The target is a DUF3291 domain-containing protein from Alphaproteobacteria.

Target sequence: MAIAQMNWGRMKFAPNDARAREFMGNLATVYELAEQHPGFIWRIPDGVIASELSSKGFDNRMSATVSVWQGVEALRDYTFNTMHGAFLNRTSEWFEKVEGPQLVIWAVNADSRPSFLDAWDRLQHLKLNGPSDKGYDWPAQNHGQQ

Starting minibinder sequence: SNEEKVAEKQEIMQDIIDVFQAIREIIRENPDGDNEEAKEIIKLLKEIQKELFDELEEVLEEMAQ

Computed backbone of the complex, before any changes:
Amino acid sequence: MAIAQMNWGRMKFAPNDARAREFMGNLATVYELAEQHPGFIWRIPDGVIASELSSKGFDNRMSATVSVWQGVEALRDYTFNTMHGAFLNRTSEWFEKVEGPQLVIWAVNADSRPSFLDAWDRLQHLKLNGPSDKGYDWPAQNHGQQ
Amino acid sequence: SNEEKVAEKQEIMQDIIDVFQAIREIIRENPDGDNEEAKEIIKLLKEIQKELFDELEEVLEEMAQ
């Protein structure tokens, strides 16, 4: 069963700000590598997601990614083994602290191409109602649950 | 130099992509996912991948100077 995910954050600086240049370059590198990951299926193209964000009324500090993966373990492997240490340690330098979930995951067919607007509705459902088949956060997978 | 760091970044990225492709091929050849030798090889490739991402981080930090 394939899955879709959406993650979002609010950047401290606009993408064209000199203070964001390093982060934007690093993000582009991460996206290029994600698209080559063996469990990767598809991601909303940059222009398409920018258009959806604008239509929803978000400013240019809103950063969101919507993608489809072979499964949750492929997404987990990419997120924690690819971005771990190298990129995740520095999120507080580039993103504001926000309240509520910043990630939503749901089951899809592998040929599904979800929109940001649908993903955002699923994130709001997760925020208000908790995990369900409409959307969930990282499922418990480790044997040493903390 | 900046040119040397850009070349180094691109070499590391290509090595990471090569590891991804190796893992993809093993998965394709073992669709059931029950082959223990294949699982062990993938684990070793992921260890190499982790080292490559550590190297990439170092280069990216140096380029930000």

All structures and binding effects described here are computed predictions, and none has been checked by experiment.

The first design, K9R/F53Y, is predicted to bind worse than the starting sequence, which remains the parent. On the binder's first helix, Lys9 hydrogen-bonds to target Thr29, and on its second, Phe53 rests against target Leu33 and Thr82. Both mutations look conservative, but the variant cannot be placed reliably on the target, so it is unclear which one costs more.

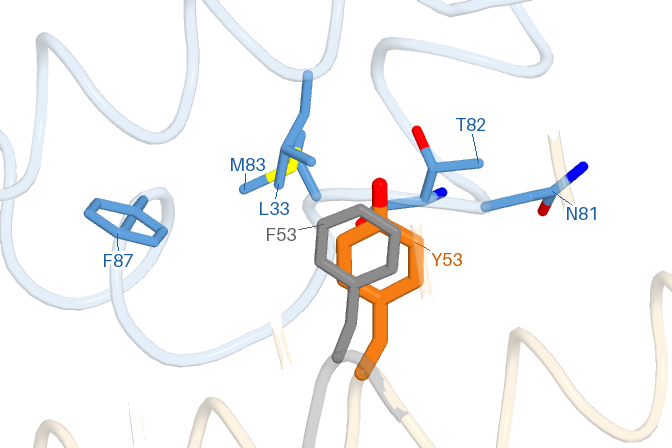
F53Y near target Leu33 and Thr82, with the old side chain in gray, the new one in orange and target residues in blue. In every panel, a dashed line is a polar contact in that particular model; some don't hold up in repeat predictions, and the text doesn't count them.

I17V/K46Y scores below the parent and is dropped. Binder Ile17 normally leans on target Gln36, while Lys46 forms a salt bridge with target Asp77. The new pose is uncertain, but valine has less reach and tyrosine has no positive charge, so either contact could suffer.

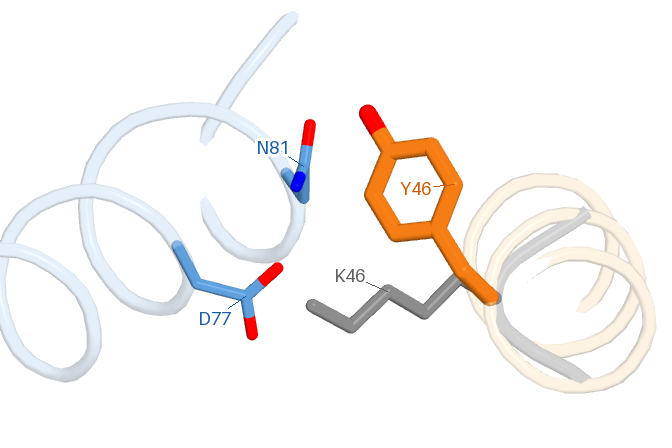
K46Y laid onto the parent's pose, beside target Asp77 and Asn81.

Q49R/E61H is predicted to strengthen binding and becomes the parent. Gln49, on the binder's second helix, only grazes target Asp77 and Asn81, whereas Arg49 forms a salt bridge with Asp77. Farther along, His61 brushes target Glu22 where Glu61 had no lasting contact, and binder Leu60 gains a contact with target Asn26. The new charge pair is a plausible source of the gain, though removing a negative charge near Glu22 may also contribute.

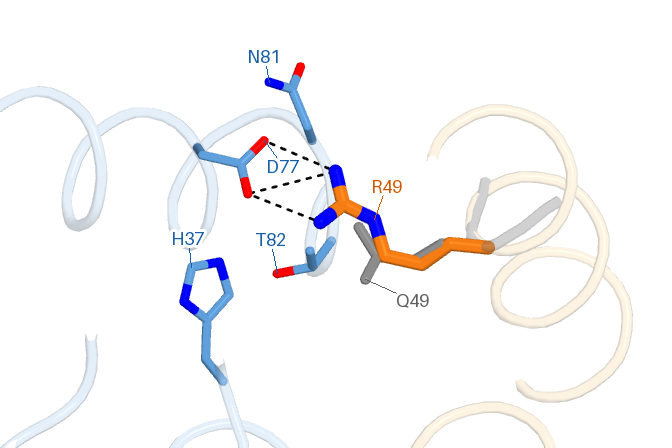
Q49R with target Asp77, Asn81 and Thr82.

F20T/R24F is predicted to bind far worse, so the parent stays. Binder Phe20 covers target Gln36, His37 and Pro38, and Arg24 hydrogen-bonds to the backbone of that same stretch. The mutations remove the ring at one position and the side-chain donors at the other. That may be too much to lose in this background, but there is no dependable pose to confirm it.

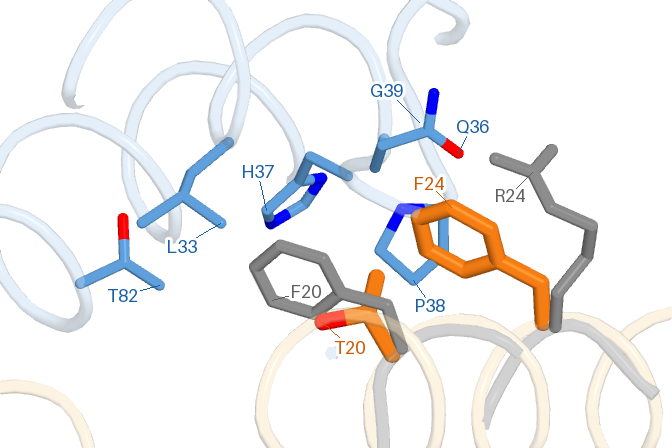
F20T/R24F superimposed on the parent's pose, around target Gln36, His37 and Pro38.

F20W/E57N is expected to hurt and is not kept. Trp20 retains the phenylalanine's partners and also reaches target Leu33 and Thr82, while Asn57 stays marginal near target Ala86. Elsewhere, binder Ile23 loses target Pro38, Arg24 loses its hydrogen bond to target His37, and Lys46 loses its salt bridge. The larger ring may be gaining contacts at its neighbors' expense.

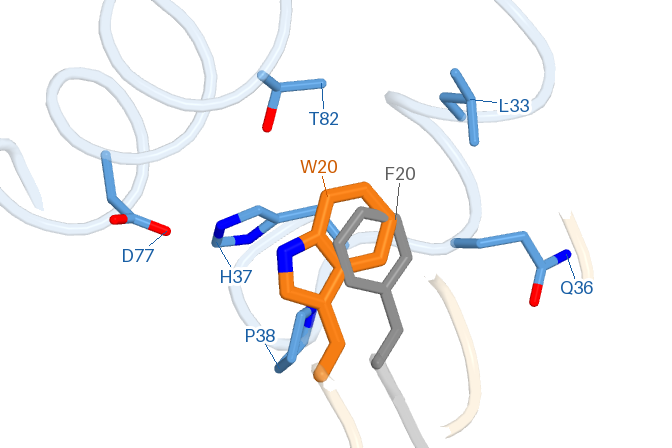
F20W among target Leu33, Gln36, His37, Pro38 and Thr82.

M13I/F20N/K46V/F53A scores far below the parent and is discarded. Binder Met13 ordinarily lies across target Thr29, Glu32 and Leu33. This design reshapes that side chain, removes two interface rings and takes away a charge partner for target Asp77. No clear binding mode emerges, and the loss cannot be pinned on any one mutation.

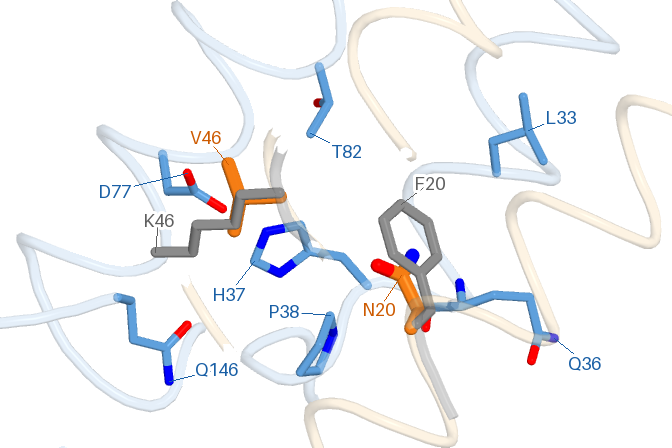
F20N and K46V laid onto the parent's pose, with target Gln36, His37, Pro38 and Asp77.

K9Q/L60F is predicted to be very damaging and is also dropped. In the parent, Lys9 hydrogen-bonds to target Thr29 and Leu60 sits against target Asn26, about a helical turn away. Glutamine is shorter than lysine, and a rigid ring may fit poorly in the leucine's place, but the modeled placement is too uncertain to test either idea.

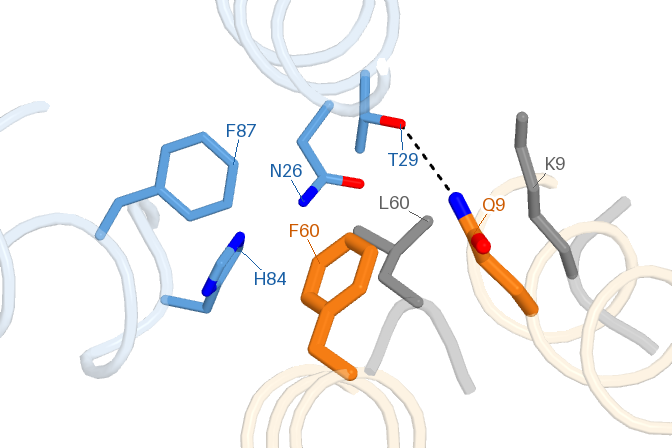
K9Q/L60F near target Asn26 and Thr29.

With K9R/R49K/F53M/E57D, binding is predicted to weaken sharply, and the parent is unchanged. The mutations affect the binder's hydrogen bond to target Thr29, a salt bridge to Asp77, nonpolar contact with Leu33 and Thr82, and a faint touch at Gly85 and Ala86. Every charge is preserved, yet the variant has no convincing pose, which suggests that side-chain length and shape matter too.

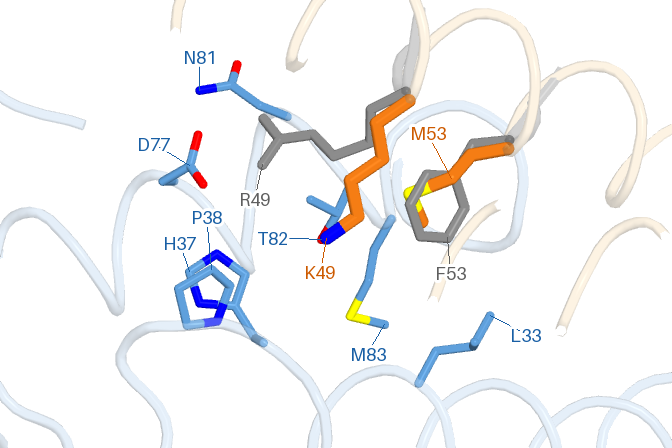
R49K and F53M overlaid on the parent's pose, with target Leu33, Asp77, Asn81 and Thr82.

F20M/R49F is predicted to bind much worse and is set aside. A flexible chain replaces the binder's ring beside target His37 and Pro38, and Phe49 cannot reproduce the arginine's salt bridge to target Asp77. A nonpolar ring is a poor partner for a carboxylate, although without a trustworthy pose that explanation is only an inference.

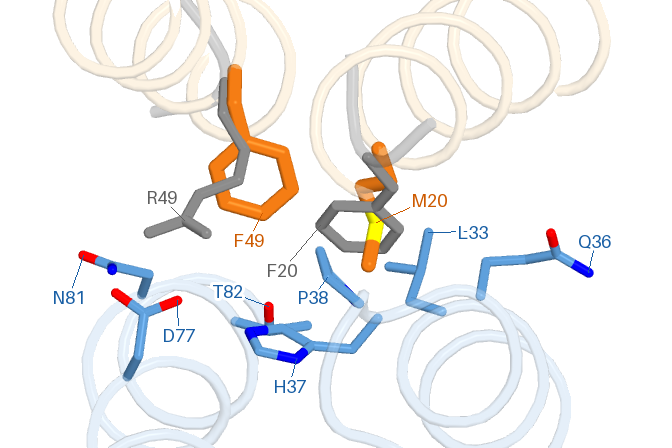
F20M/R49F with target His37, Pro38, Asp77 and Asn81.

F20N/K46F scores below the parent, which is retained. Of the three target residues that Phe20 covers, Asn20 keeps only Pro38. Phe46 merely skims target Asp77 where the lysine formed a salt bridge, and binder Leu60 comes away from target Asn26. Losing these contacts with nothing in return probably explains the result.

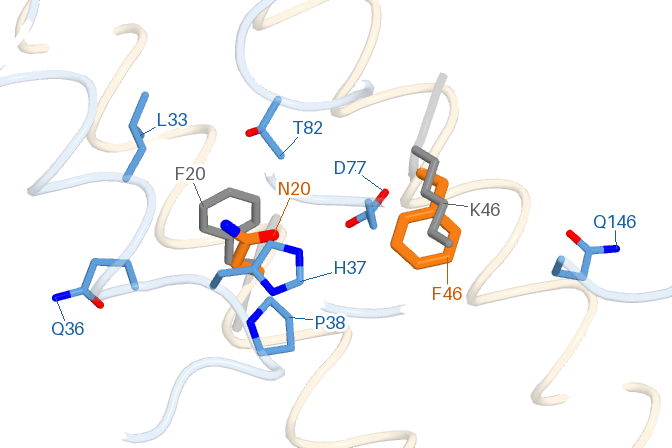
F20N/K46F beside target Gln36, His37, Pro38 and Asp77.

F20L/R24I is expected to hurt badly and is not carried forward. Leucine offers less surface than Phe20 to target Gln36, His37 and Pro38, and isoleucine cannot replace the hydrogen bonds from Arg24 to their backbone. The variant's position is unresolved, so what the new side chains touch is unknown.

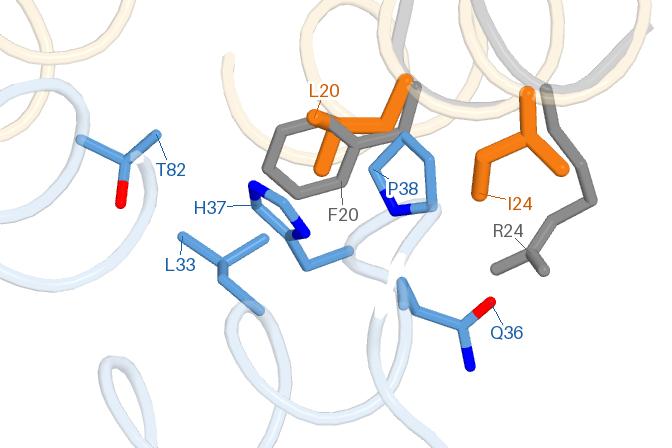
F20L/R24I placed on the parent's pose, next to target Gln36, His37 and Pro38.

F20Y/Q21K/I41E/E57F is predicted to bind far better, and all four mutations enter the parent. Tyr20 keeps the same target partners as Phe20, and positions 21 and 41 make no steady contact before or after. The clearest change is at binder position 57, where glutamate hardly reached target Gly85 and Ala86 but phenylalanine settles against Ala86. Binder Lys9 also regains close contact with target Thr29. A ring should suit alanine's methyl group better than a carboxylate does, but this design does not isolate that effect.

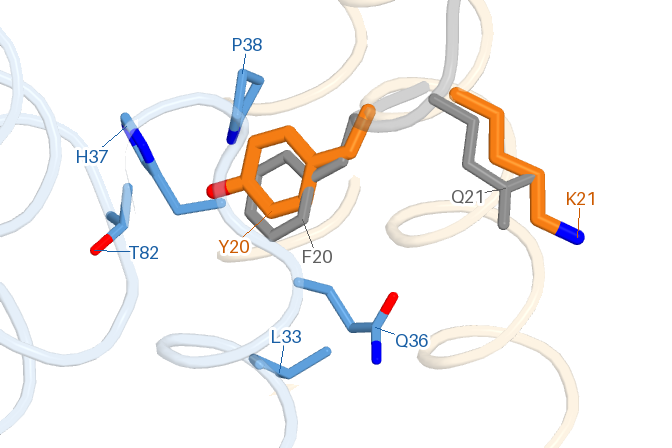
F20Y and Q21K near target Gln36, His37 and Pro38.

Y20T/F53V is predicted to be advantageous and becomes the parent. Both smaller residues give something up: Thr20 keeps target His37 and Pro38 but not Gln36, and Val53 keeps target Thr82 but not Leu33. Binder Lys21, Arg24 and Leu60 pick up contacts with target Pro38, His37 and Thr29, respectively, while binder Lys9 leaves Thr29 and Ile23 leaves Pro38. The helices seem to reseat, although this exchange of contacts does not clearly explain the gain.

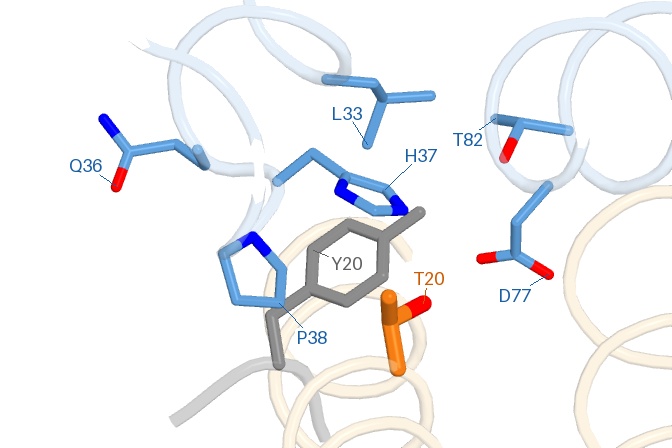
Y20T with target Gln36, His37 and Pro38.

R24F/I27K scores above the parent and replaces it. Arg24 by now only rests against target His37 and Pro38, and Phe24 keeps both while extending to target Ala74 and Asp77. Binder position 27 trades a contact with target Gln146 for a salt bridge to target Glu73. Either mutation could be responsible. Thr20 and Phe24 are the same pair that scored so poorly earlier, so their value appears to depend on the surrounding sequence, perhaps because Arg24 no longer has backbone hydrogen bonds to lose.

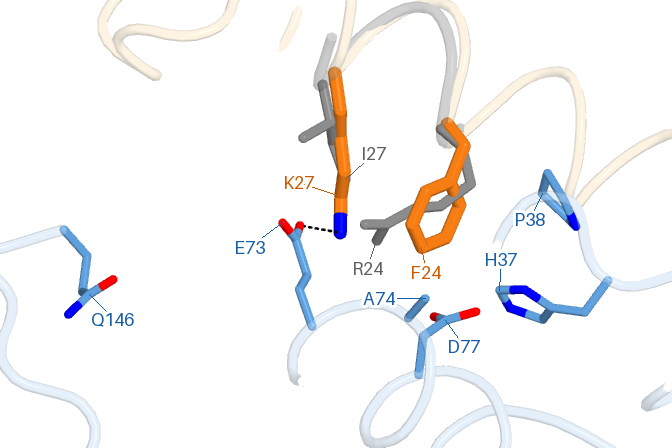
R24F/I27K with target His37, Pro38, Glu73, Ala74 and Asp77.

K21M/L60I is predicted to weaken binding greatly and is rejected. Binder Lys21 has only a light touch on target Gln36 and Pro38, whereas Leu60 lies against target Asn26 and Thr29. That makes L60I the more natural suspect, since isoleucine branches closer to the backbone, but the mutations come together and yield no reliable pose.

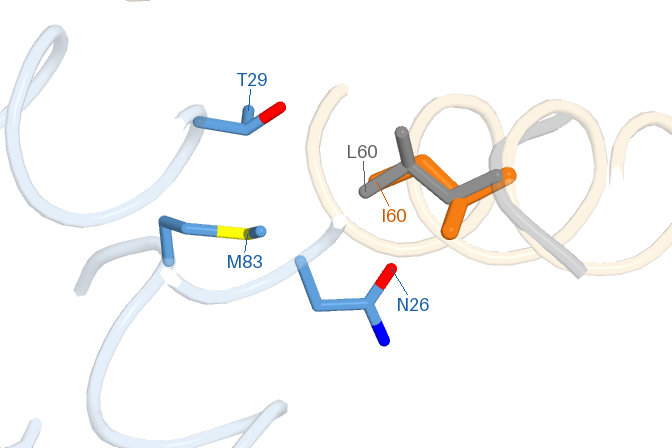
L60I laid onto the parent's pose, beside target Asn26 and Thr29.

I16Q/L56K scores far below the parent and is not adopted. Binder Ile16 sits against target Leu33, and Leu56 lies at the fringe of target Thr29 and Leu33. Both polar replacements instead hydrogen-bond to the backbone of target Thr82. Meanwhile, binder Leu60 loses target Thr29, and His61 loses a hydrogen bond to target Glu22. The new bonds apparently do not repay these losses and the removal of nonpolar cover from Leu33.

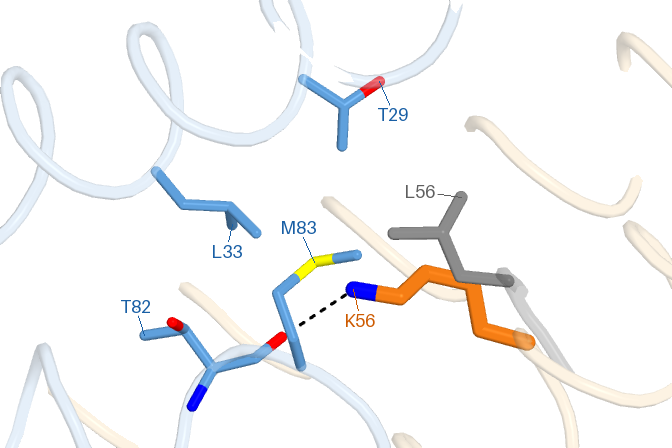
L56K among target Thr29, Leu33, Thr82 and Met83.

The best design overall is the one produced by R24F/I27K. It carries F20T/Q21K/R24F/I27K/I41E/Q49R/F53V/E57F/E61H relative to the start, is predicted to bind far better, and has a confidently modeled interface.

Final sequence: SNEEKVAEKQEIMQDIIDVTKAIFEIKRENPDGDNEEAKEEIKLLKEIRKELVDELFEVLHEMAQ

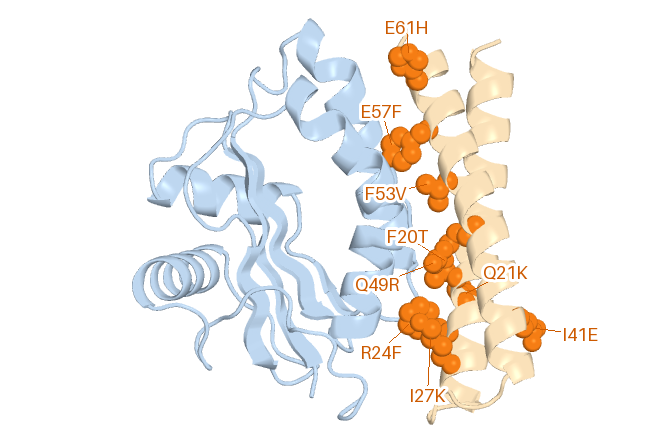
The final complex, with the target in pale blue, the binder in pale orange and side chains that differ from the start as orange spheres.

Against this target, the predictions favor nonpolar side chains at binder positions 13, 16 and 17, where methionine and two isoleucines gather around target Leu33. The target's His37 and Pro38 loop is best served by a small threonine at 20 and an aromatic ring at 24, provided the other retained mutations accompany them. Positive charges suit the nearby acidic residues, with binder Lys27 pairing with target Glu73 and Arg49 with target Asp77. Along the rest of the second helix, the models favor nonpolar contacts from Val53 to target Thr82, Phe57 to target Ala86, and Leu60 to target Asn26 and Thr29. Binder His61 supplies a hydrogen bond to target Glu22, with Ala64 alongside.

The predictions argue against making binder positions 16 and 56 polar together, trading a salt bridge to target Asp77 for an uncharged residue, or replacing Leu60 with phenylalanine or isoleucine. Because every design changes several residues, these preferences apply most safely to the combinations tried, and a mutation that scores poorly in one parent can be worth revisiting in another.